Fitting an antibody to a MoaD/ThiS family protein from Kocuria

How does an antibody hold a surface that is partly sheet and partly tail? This site on a MoaD/ThiS family protein from Kocuria combines hydrophobic side chains on strands, polar and charged residues nearby, and a terminal Pro-Pro-Phe-Ala-Gly-Gly segment whose side chains cannot form ordinary hydrogen bonds. A binder has to cover nonpolar surface while compensating any polar groups it takes out of water.

The target sequence is: MTVHYFAAAKAARGVETEELDISDLGNGSPTTLADVLAHLGSAHTEGRASGKTLTEVFARCTFLVDGTSSRREDAVPSTGRLDIMPPFAGG

The starting antibody Fv is: VH: QVQLQQPGTELVNPGASLKMSCKTSGYTDTDLWIHWVKQTPGQGLEWIGAIDLEDGETSYSQKFKGKATLTTDTSSSTAYMQLSSLTSEDSAVYYCAREENLILAYWGQGTSVTVSS VL: QIVLTQSPSSLAVSVGEKVTLSCKSSQSGPEDSPWGKLLAWYQQKSGRSPKLLLHWASELESGVPDRFTGSGSGTDFTLTISSVKAEDLAVYYCQQSREEPMTFGGGTKLEIK

Backbone model:
Amino acid sequence: MTVHYFAAAKAARGVETEELDISDLGNGSPTTLADVLAHLGSAHTEGRASGKTLTEVFARCTFLVDGTSSRREDAVPSTGRLDIMPPFAGG
Amino acid sequence: QVQLQQPGTELVNPGASLKMSCKTSGYTDTDLWIHWVKQTPGQGLEWIGAIDLEDGETSYSQKFKGKATLTTDTSSSTAYMQLSSLTSEDSAVYYCAREENLILAYWGQGTSVTVSS
Amino acid sequence: QIVLTQSPSSLAVSVGEKVTLSCKSSQSGPEDSPWGKLLAWYQQKSGRSPKLLLHWASELESGVPDRFTGSGSGTDFTLTISSVKAEDLAVYYCQQSREEPMTFGGGTKLEIK
């Protein structure tokens, strides 16, 4: 799936987009948004210029899967688009 | 089932301060932001600010800086708003609302504040 | 700050009629940005708190009847009620969360003849 980072999430990750293979993240069950976020947060633990880690930023984000708002328990498609959007554009 | 409980009515004197509560119950995901909204009679809705129940981080509308102060008590899942130096212009209904996915999805019943003359 | 202008300010319709409410934003944001759809609609009945109807311009909140539909992106948004019921008597507000401060439209009062 293609992951898109906006605003503070982009600053924390250091890239605007990345390709992610999620096929194994569900451990035999359908991969959820929570599984993807846990993987990204554990793979990218560095604090960046913003002073926040990716995991810290995720706690205050909303997430669009193929343009539709999604909750952490929702299954996500392997070929879809994930948009990671911090609250309030001023951050 | 997310619920937000607010006191129904507050009658206060001009020049006083008022601290009102917003107690939340029920679990959603990690979205813990509580927002405050003012509604005056005959006018629309105005956003005051928001607070993260977990770490107390705040954001304020510029119009309400110095008027409103947001605090939390994480152990009781309660957000507070204090209004200072009350005038008749502060007479309004004040809502708290819980954010979900950048949307104010759950609203309290509102606290009707009347500043006596 | 983003100004939301709702029209009409009020209207009266009969049960069963189709109603379209307008919300116009003073700023569009980037055209290909997901924030272009970050607009919510609320219903407020007299003496009650606002109730979320739609979010992300067109996503229906759980428990809201499907006669309510939303559309738009950027600056022009609409709320449509395909067949009005007596219980739809309310004021309808649009609200943006795209940038601080969050702002609301002035409301549209829907009356039932």

Every structure and binding effect described here is a computer prediction, and none has been measured. The prefixes H: and L: mark the binder's heavy and light chains, and residues without a prefix belong to the target. Numbering runs sequentially along each chain and follows no antibody scheme.

At the start, H:His35, H:Trp47, L:Glu100 and L:Met102 surround Phe88 in the target's tail. L:Pro34, L:Trp35 and L:Trp56 cover the strand patch of Phe6, Leu64 and Met85, while H:Leu102 spans Thr62, Met85 and Pro87. H:Asp52 forms a salt bridge with Arg60, and L:Glu59 hydrogen-bonds to Ser69. Each design is made from and compared with the reference, meaning the best design so far.

What would you expect if L:His55→Phe were applied to the starting binder? Expect weaker binding, likely. This framework histidine only grazes Ser69, and with phenylalanine the complex cannot be modelled reliably, so there are no new contacts to compare. The ring's polar nitrogens may matter here. The starting design remains the reference.

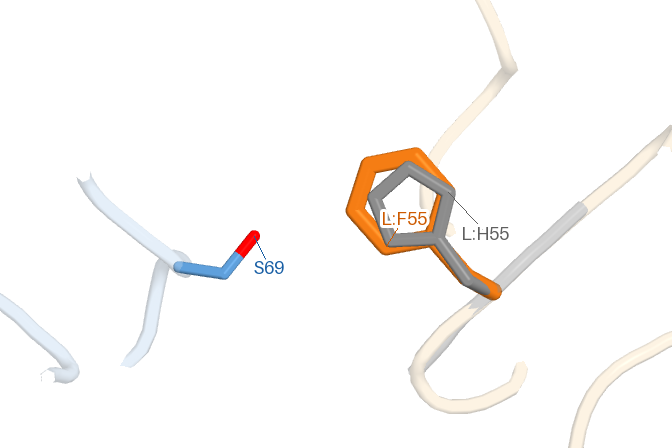
L:His55→Phe is laid onto the earlier design's pose, with the old side chain in gray, the new one in orange and target Ser69 in blue. Only one of the repeated predictions is pictured each time, with dashes for its possible hydrogen bonds; the discussion ignores those that don't recur across predictions.

What happens to binding if we go with H:His35→Tyr/L:Glu100→Arg? It is predicted to improve. Both old residues rest against Phe88, while both new ones also reach Ala89. The CDR-H1 tyrosine hydrogen-bonds to the Ala89 backbone, and the CDR-L3 arginine to the backbone of Phe88 and Ala89. Long donors plausibly suit the tail's carbonyls, though neither replacement can be credited alone. Although H:Leu102 leaves Thr62 and L:Glu59 releases Ser69, this design becomes the reference.

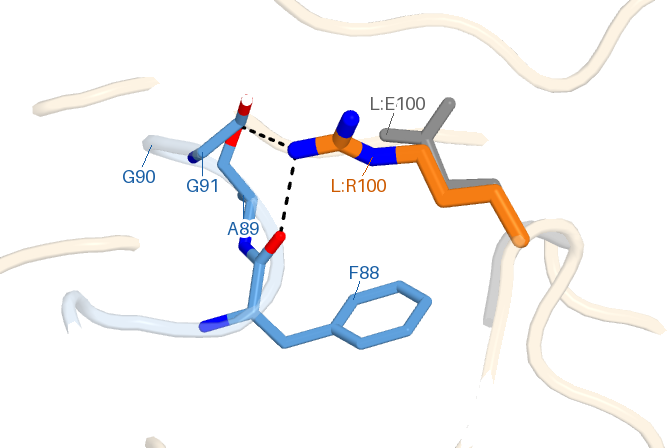
L:Glu100→Arg is shown with target Phe88 through Gly91, the old binder laid onto the new pose.

True or false: L:Glu59→Gln would boost the binder's predicted affinity. False; computed affinity stays about level. In this setting neither the acid nor the amide at this CDR-L2 position keeps a lasting contact with the target, so removing the charge seems to have little to act on. The replacement is not kept.

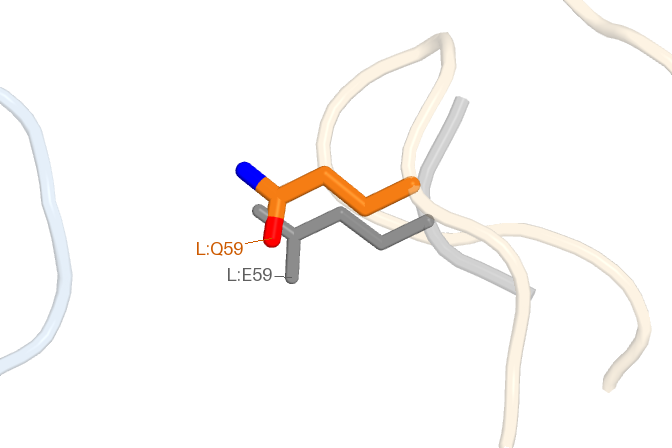
L:Glu59→Gln is shown with no target residue close enough to draw.

What would you expect from H:Thr30→Gly/L:Pro34→Tyr? Expect binding to weaken. The CDR-L1 proline lies against Leu64, Asp83 and Met85, whereas tyrosine merely brushes Arg81. Glycine in CDR-H1 also gives up the threonine's faint contact with Ala59 and Arg60. A new salt bridge from L:Asp32 to Arg81 does not rescue the design. Lost packing on the strands is a likely cause, but the replacements are not separated. The reference stands.

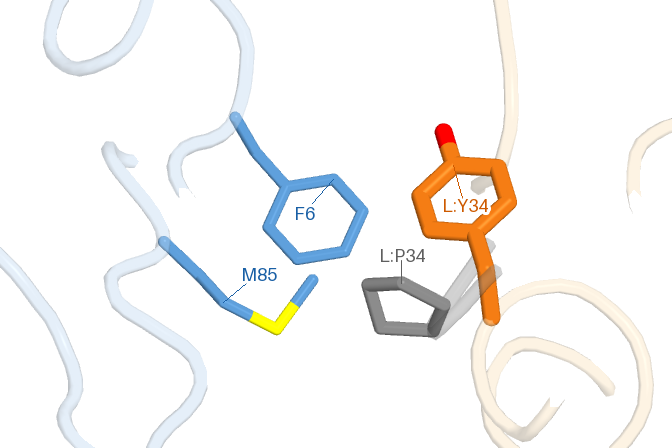
L:Pro34→Tyr is shown with target Phe6 and Met85, the old binder laid onto the new pose.

What happens to binding with L:Trp35→Phe? The prediction is that it improves. Both rings at this CDR-L1 position sit against Phe6 and Met85, so the contacts do not explain the gain. Perhaps the smaller, wholly nonpolar ring fits this hydrophobic patch more comfortably. Phenylalanine is carried forward.

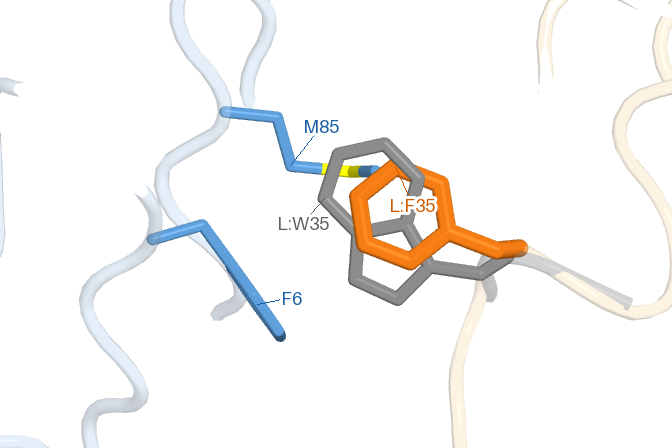
L:Trp35→Phe is shown beside target Phe6 and Met85.

True or false: H:Ile103→Ala/L:Glu59→Gln would raise predicted affinity. True, computed affinity goes up. Where glutamate only skims Gly67, glutamine now lies against Thr68 and hydrogen-bonds to the backbone and side chain of Ser69. L:His55 also bonds to Ser69, while H:Asn101 eases away from Thr62. Neither isoleucine nor alanine at the CDR-H3 position holds the target. Since glutamine alone makes little difference in the earlier design, it may need room provided by the alanine or by L:Phe35. Both replacements enter the reference.

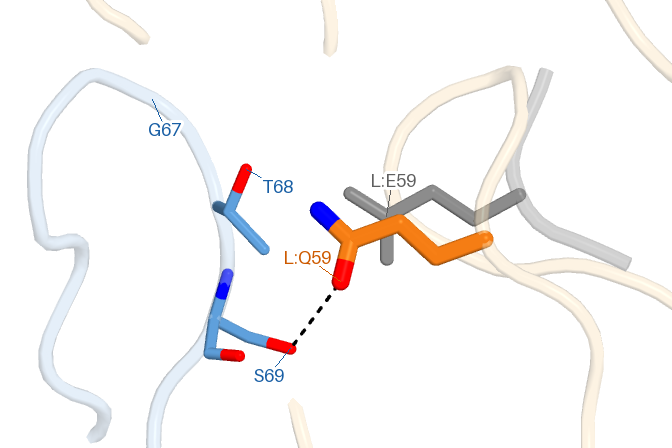
L:Glu59→Gln is shown with target Gly67, Thr68 and Ser69.

What would you expect if H:Leu102→Trp/L:Arg100→Gln were applied? Expect weaker binding, probably. Tryptophan keeps the CDR-H3 leucine's contacts with Met85, Pro87 and Phe88, adds Thr62 and Pro86, and bonds to the Pro86 backbone. Glutamine, however, holds Phe88 without reaching Ala89, and the bond from L:His55 to Ser69 disappears. Those losses may outweigh the added surface, or the large ring may itself fit poorly. Neither replacement is kept.

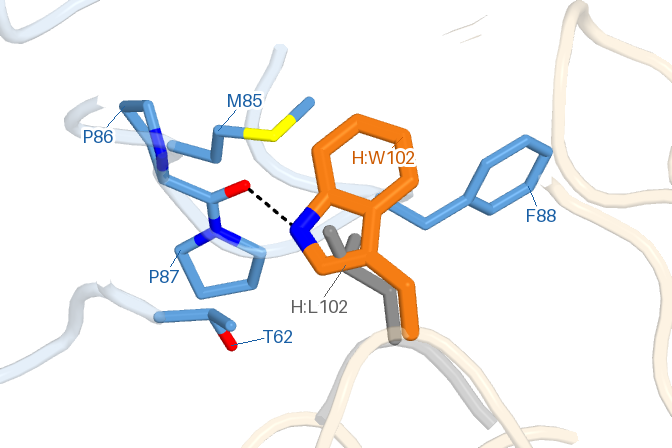
H:Leu102→Trp is shown with target Thr62 and Met85 through Phe88.

What happens to binding if we go with H:Asp31→Ser/H:Tyr35→Arg? Modelled binding gets weaker. Serine in CDR-H1 still meets Pro87 but cannot make the aspartate's salt bridge with Arg60. Arginine bonds to the backbone of Phe88 and Gly90, yet lacks the tyrosine's packing against Phe88 and Ala89. H:Trp47 and H:Glu99 also lose their hold on the tail, although L:Phe35 and L:Leu38 pick up Phe88. Either the missing charge or the missing ring could be responsible, and the reference is unchanged.

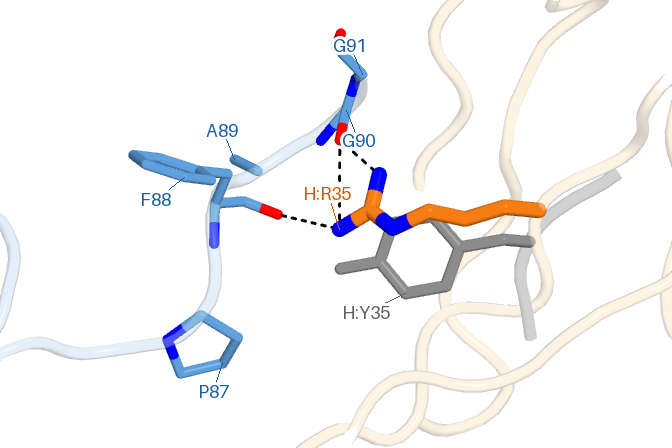
H:Tyr35→Arg is shown with target Pro87 through Gly91.

True or false: H:Asp55→Glu/L:Ser97→Lys would boost predicted affinity. False; it goes down in the model. The longer CDR-H2 acid reaches Lys52 where aspartate has no stable partner. The CDR-L3 lysine presses on Phe88 and bonds to its backbone, where serine hardly reaches. Only the bond from L:His55 to Ser69 is lost, so the contacts explain the result poorly. Taking lysine's charge out of water may be costly. The pair is dropped.

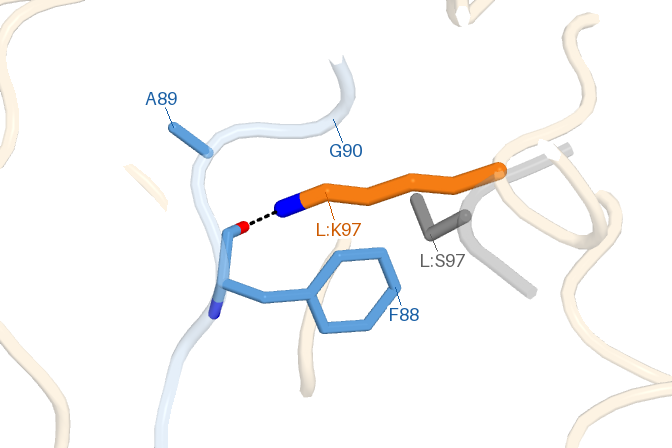
L:Ser97→Lys is shown with target Phe88, Ala89 and Gly90.

What would you expect from H:Leu102→Lys? Expect roughly unchanged binding. Lysine trades the leucine's packing against Met85, Pro87 and Phe88 for contact with Thr62 and a hydrogen bond to the Pro86 backbone. Elsewhere L:Ser97 settles against Phe88, while L:His55 and L:Arg100 lose their bonds to Ser69 and Phe88 respectively. Gains and losses appear to cancel, and leucine stays.

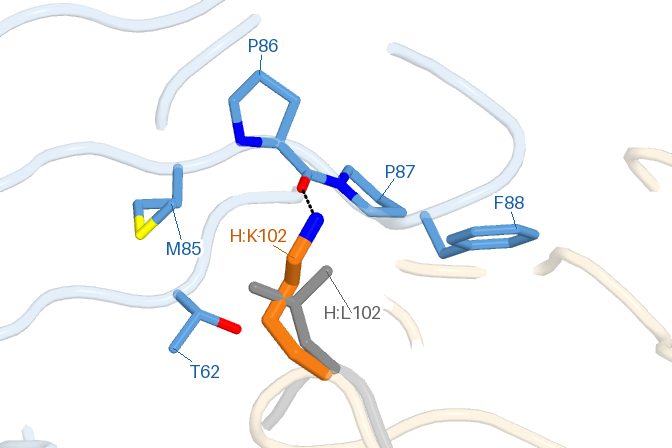
H:Leu102→Lys is shown with target Thr62 and Met85 through Phe88.

What happens to binding with L:Arg100→Tyr? It is predicted to weaken. Tyrosine still bonds to the backbone of Phe88 and Ala89 and rests on Phe88, but no longer packs against Ala89. H:Asn101 regains Thr62. Hydrogen bonding alone thus seems insufficient, and arginine's flexibility or its positive charge near the target's C terminus may matter. The reference keeps arginine.

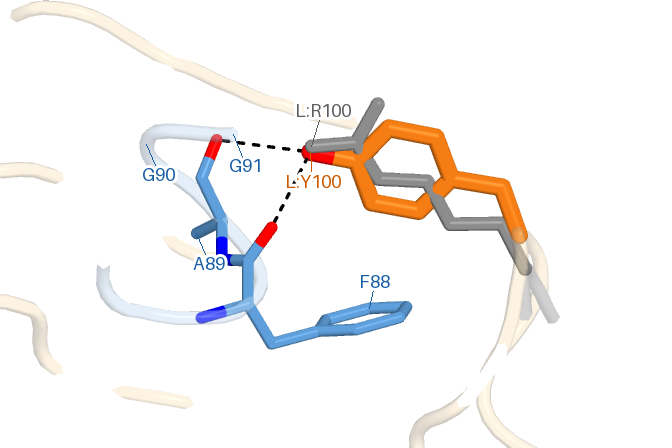
L:Arg100→Tyr is shown with target Phe88 through Gly91.

True or false: H:Leu32→Tyr/H:Leu102→Phe would increase predicted affinity. False; computed affinity falls. The CDR-H1 position only glances off Arg60 before and after. Phenylalanine in CDR-H3 adds Thr62 and Pro86 to the leucine's contacts, while L:His55 loses its bond to Ser69. As with tryptophan, a ring here touches more without yielding a better design, though a second replacement again clouds the cause. Both leucines remain.

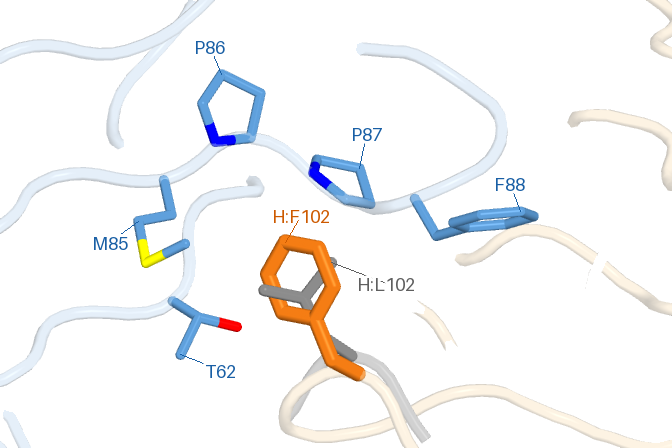
H:Leu102→Phe is shown with target Thr62 and Met85 through Phe88.

What would you expect if H:Trp33→Asp/L:Glu99→Val were applied? Expect far weaker binding. In the reference, the CDR-H1 tryptophan lies along Pro87, Ala89 and Gly90, while the CDR-L3 glutamate scarcely meets Phe88. The variant has no dependable modelled arrangement on the target. Exchanging a broad ring for a small acid probably removes a platform for the tail, although valine may contribute. The reference stands.

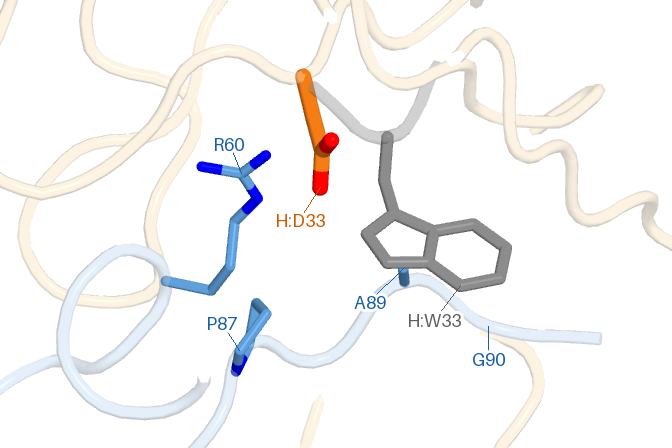
H:Trp33→Asp is shown with target Arg60, Pro87, Ala89 and Gly90.

What happens to binding if we go with H:Asp29→Trp/H:Trp33→Gln? Predicted binding gets much weaker. The new CDR-H1 tryptophan leans on Arg72, where aspartate only brushes Ala59, but glutamine keeps none of the old ring's contacts with Pro87, Ala89 and Gly90. This design and the previous one share the loss of H:Trp33, which suggests that it is important without isolating its effect. Neither replacement is kept.

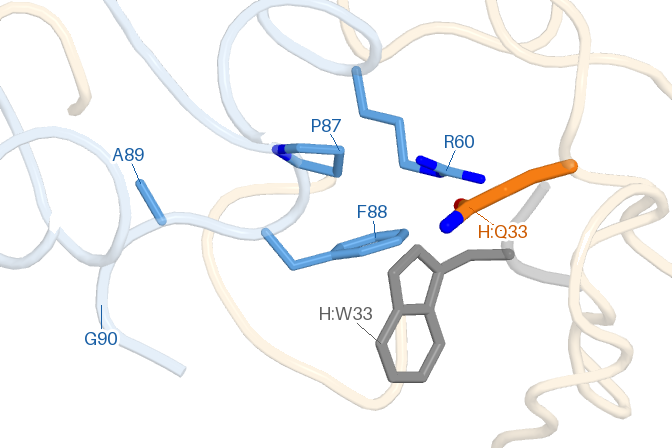
H:Trp33→Gln is shown with target Arg60 and Pro87 through Gly90.

True or false: H:Asn101→Leu would boost predicted affinity. False; modelled affinity goes down. Either side chain at this CDR-H3 position makes only marginal contact with Thr62 and Ser69. Nearby, however, L:His55 loses its bond to Ser69, and L:Gln59 lets go of Thr68 and the Ser69 backbone. The bulkier residue seems to disturb this polar network, so asparagine stays.

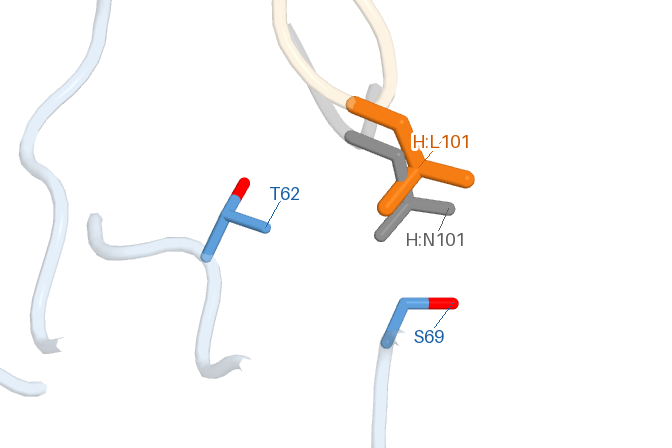
H:Asn101→Leu is shown with target Thr62 and Ser69.

What would you expect from H:Leu32→Met/H:Ser59→Ala? Expect about the same binding. Before and after, the CDR-H1 position just grazes Arg60 and the CDR-H2 position Ala89. The bonds from L:His55 to Ser69 and from L:Arg100 to Phe88 drop out with no clear penalty, suggesting that neither is indispensable. The reference is unchanged.

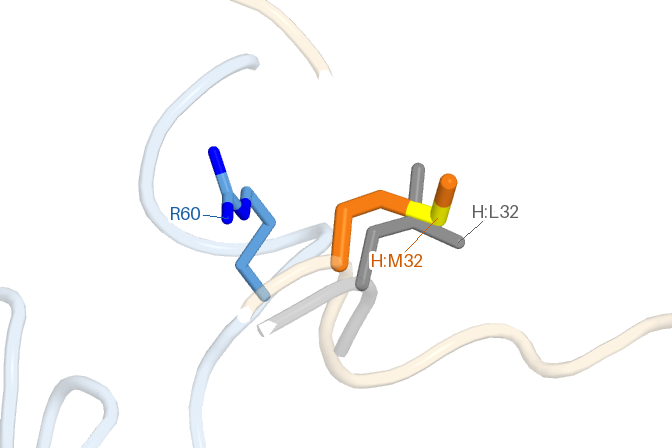
H:Leu32→Met is shown beside target Arg60.

What happens to binding with L:Gly36→Arg? It improves in the prediction. Neither glycine nor arginine at this CDR-L1 position stays in contact with the target, and the new interaction is on the other chain, a salt bridge from H:Glu54 to Lys52. Replacing glycine might stiffen the loop, or the charge might act indirectly, but the contacts do not settle this. Arginine joins the reference.

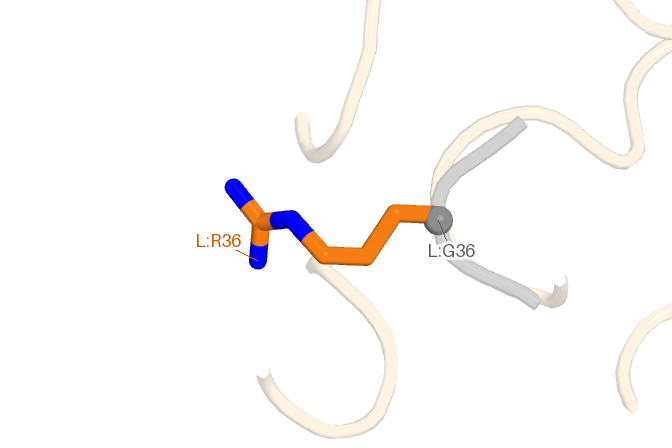
L:Gly36→Arg is shown with no target residue close enough to draw.

True or false: H:Ser59→Tyr/H:Asn101→Gln would raise predicted affinity. False; computed affinity drops sharply. Tyrosine loses the serine's light touch on Phe88. Glutamine packs against Thr62, which asparagine only skims, and L:His55 loses its bond to Ser69. These small changes do not account for so large a fall, though crowding at either position is possible. Neither replacement is kept.

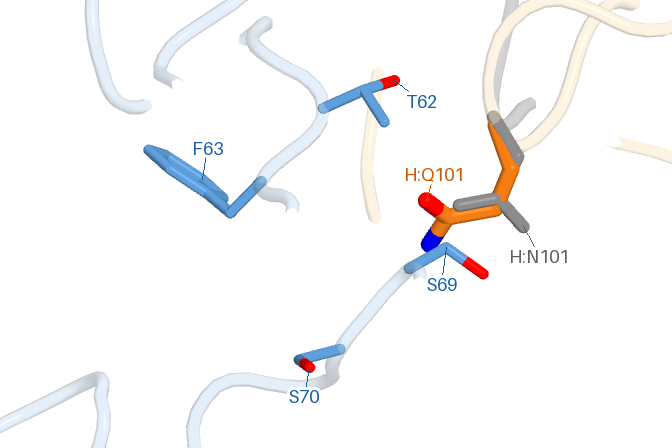
H:Asn101→Gln is shown with target Thr62, Phe63, Ser69 and Ser70.

The best design overall carries H:His35→Tyr/H:Ile103→Ala/L:Trp35→Phe/L:Gly36→Arg/L:Glu59→Gln/L:Glu100→Arg. It is predicted to bind far better than the start, and its interface is modelled with confidence.

Its sequence is: VH: QVQLQQPGTELVNPGASLKMSCKTSGYTDTDLWIYWVKQTPGQGLEWIGAIDLEDGETSYSQKFKGKATLTTDTSSSTAYMQLSSLTSEDSAVYYCAREENLALAYWGQGTSVTVSS VL: QIVLTQSPSSLAVSVGEKVTLSCKSSQSGPEDSPFRKLLAWYQQKSGRSPKLLLHWASQLESGVPDRFTGSGSGTDFTLTISSVKAEDLAVYYCQQSRERPMTFGGGTKLEIK

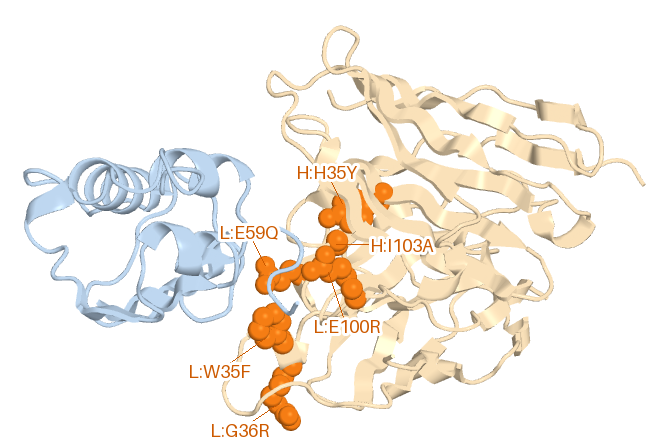
The whole final complex is shown with the target in pale blue, the binder in pale orange and the side chains that differ from the start as orange spheres.

For this target's tail, the predictions favor aromatic packing combined with a long, positively charged hydrogen-bond donor. H:Trp33 supports Pro87 and Phe88, while H:Tyr35 and H:Trp47 also meet Phe88. L:Arg100 lies against that same residue and, in the final complex, bonds to the Gly91 backbone. Over the strand patch of Phe6, Leu64 and Met85, they favor the hydrophobic cover of L:Pro34, L:Phe35, L:Trp56 and H:Leu102, although lysine is tolerated in place of that leucine.

Around these, the predictions favor matched polar groups: the acids H:Asp52 and H:Glu54 facing Arg60, with the latter also reaching Lys52, and L:Gln59 and L:His55 at the Gly67 to Ser69 loop. Away from direct contact they favor L:Arg36, and the small H:Ala103 in company with L:Gln59.

The predictions argue against phenylalanine in place of L:His55, tyrosine in place of L:Arg100 and larger residues in place of H:Asn101. With less certainty, because the evidence comes from paired replacements, they also discourage removing H:Trp33, H:Tyr35 or L:Pro34, exchanging H:Leu102 for a ring, or exchanging L:Ser97 for lysine. Extra contacts alone are a poor guide here, so weigh each against the packing and hydrogen bonds it may displace.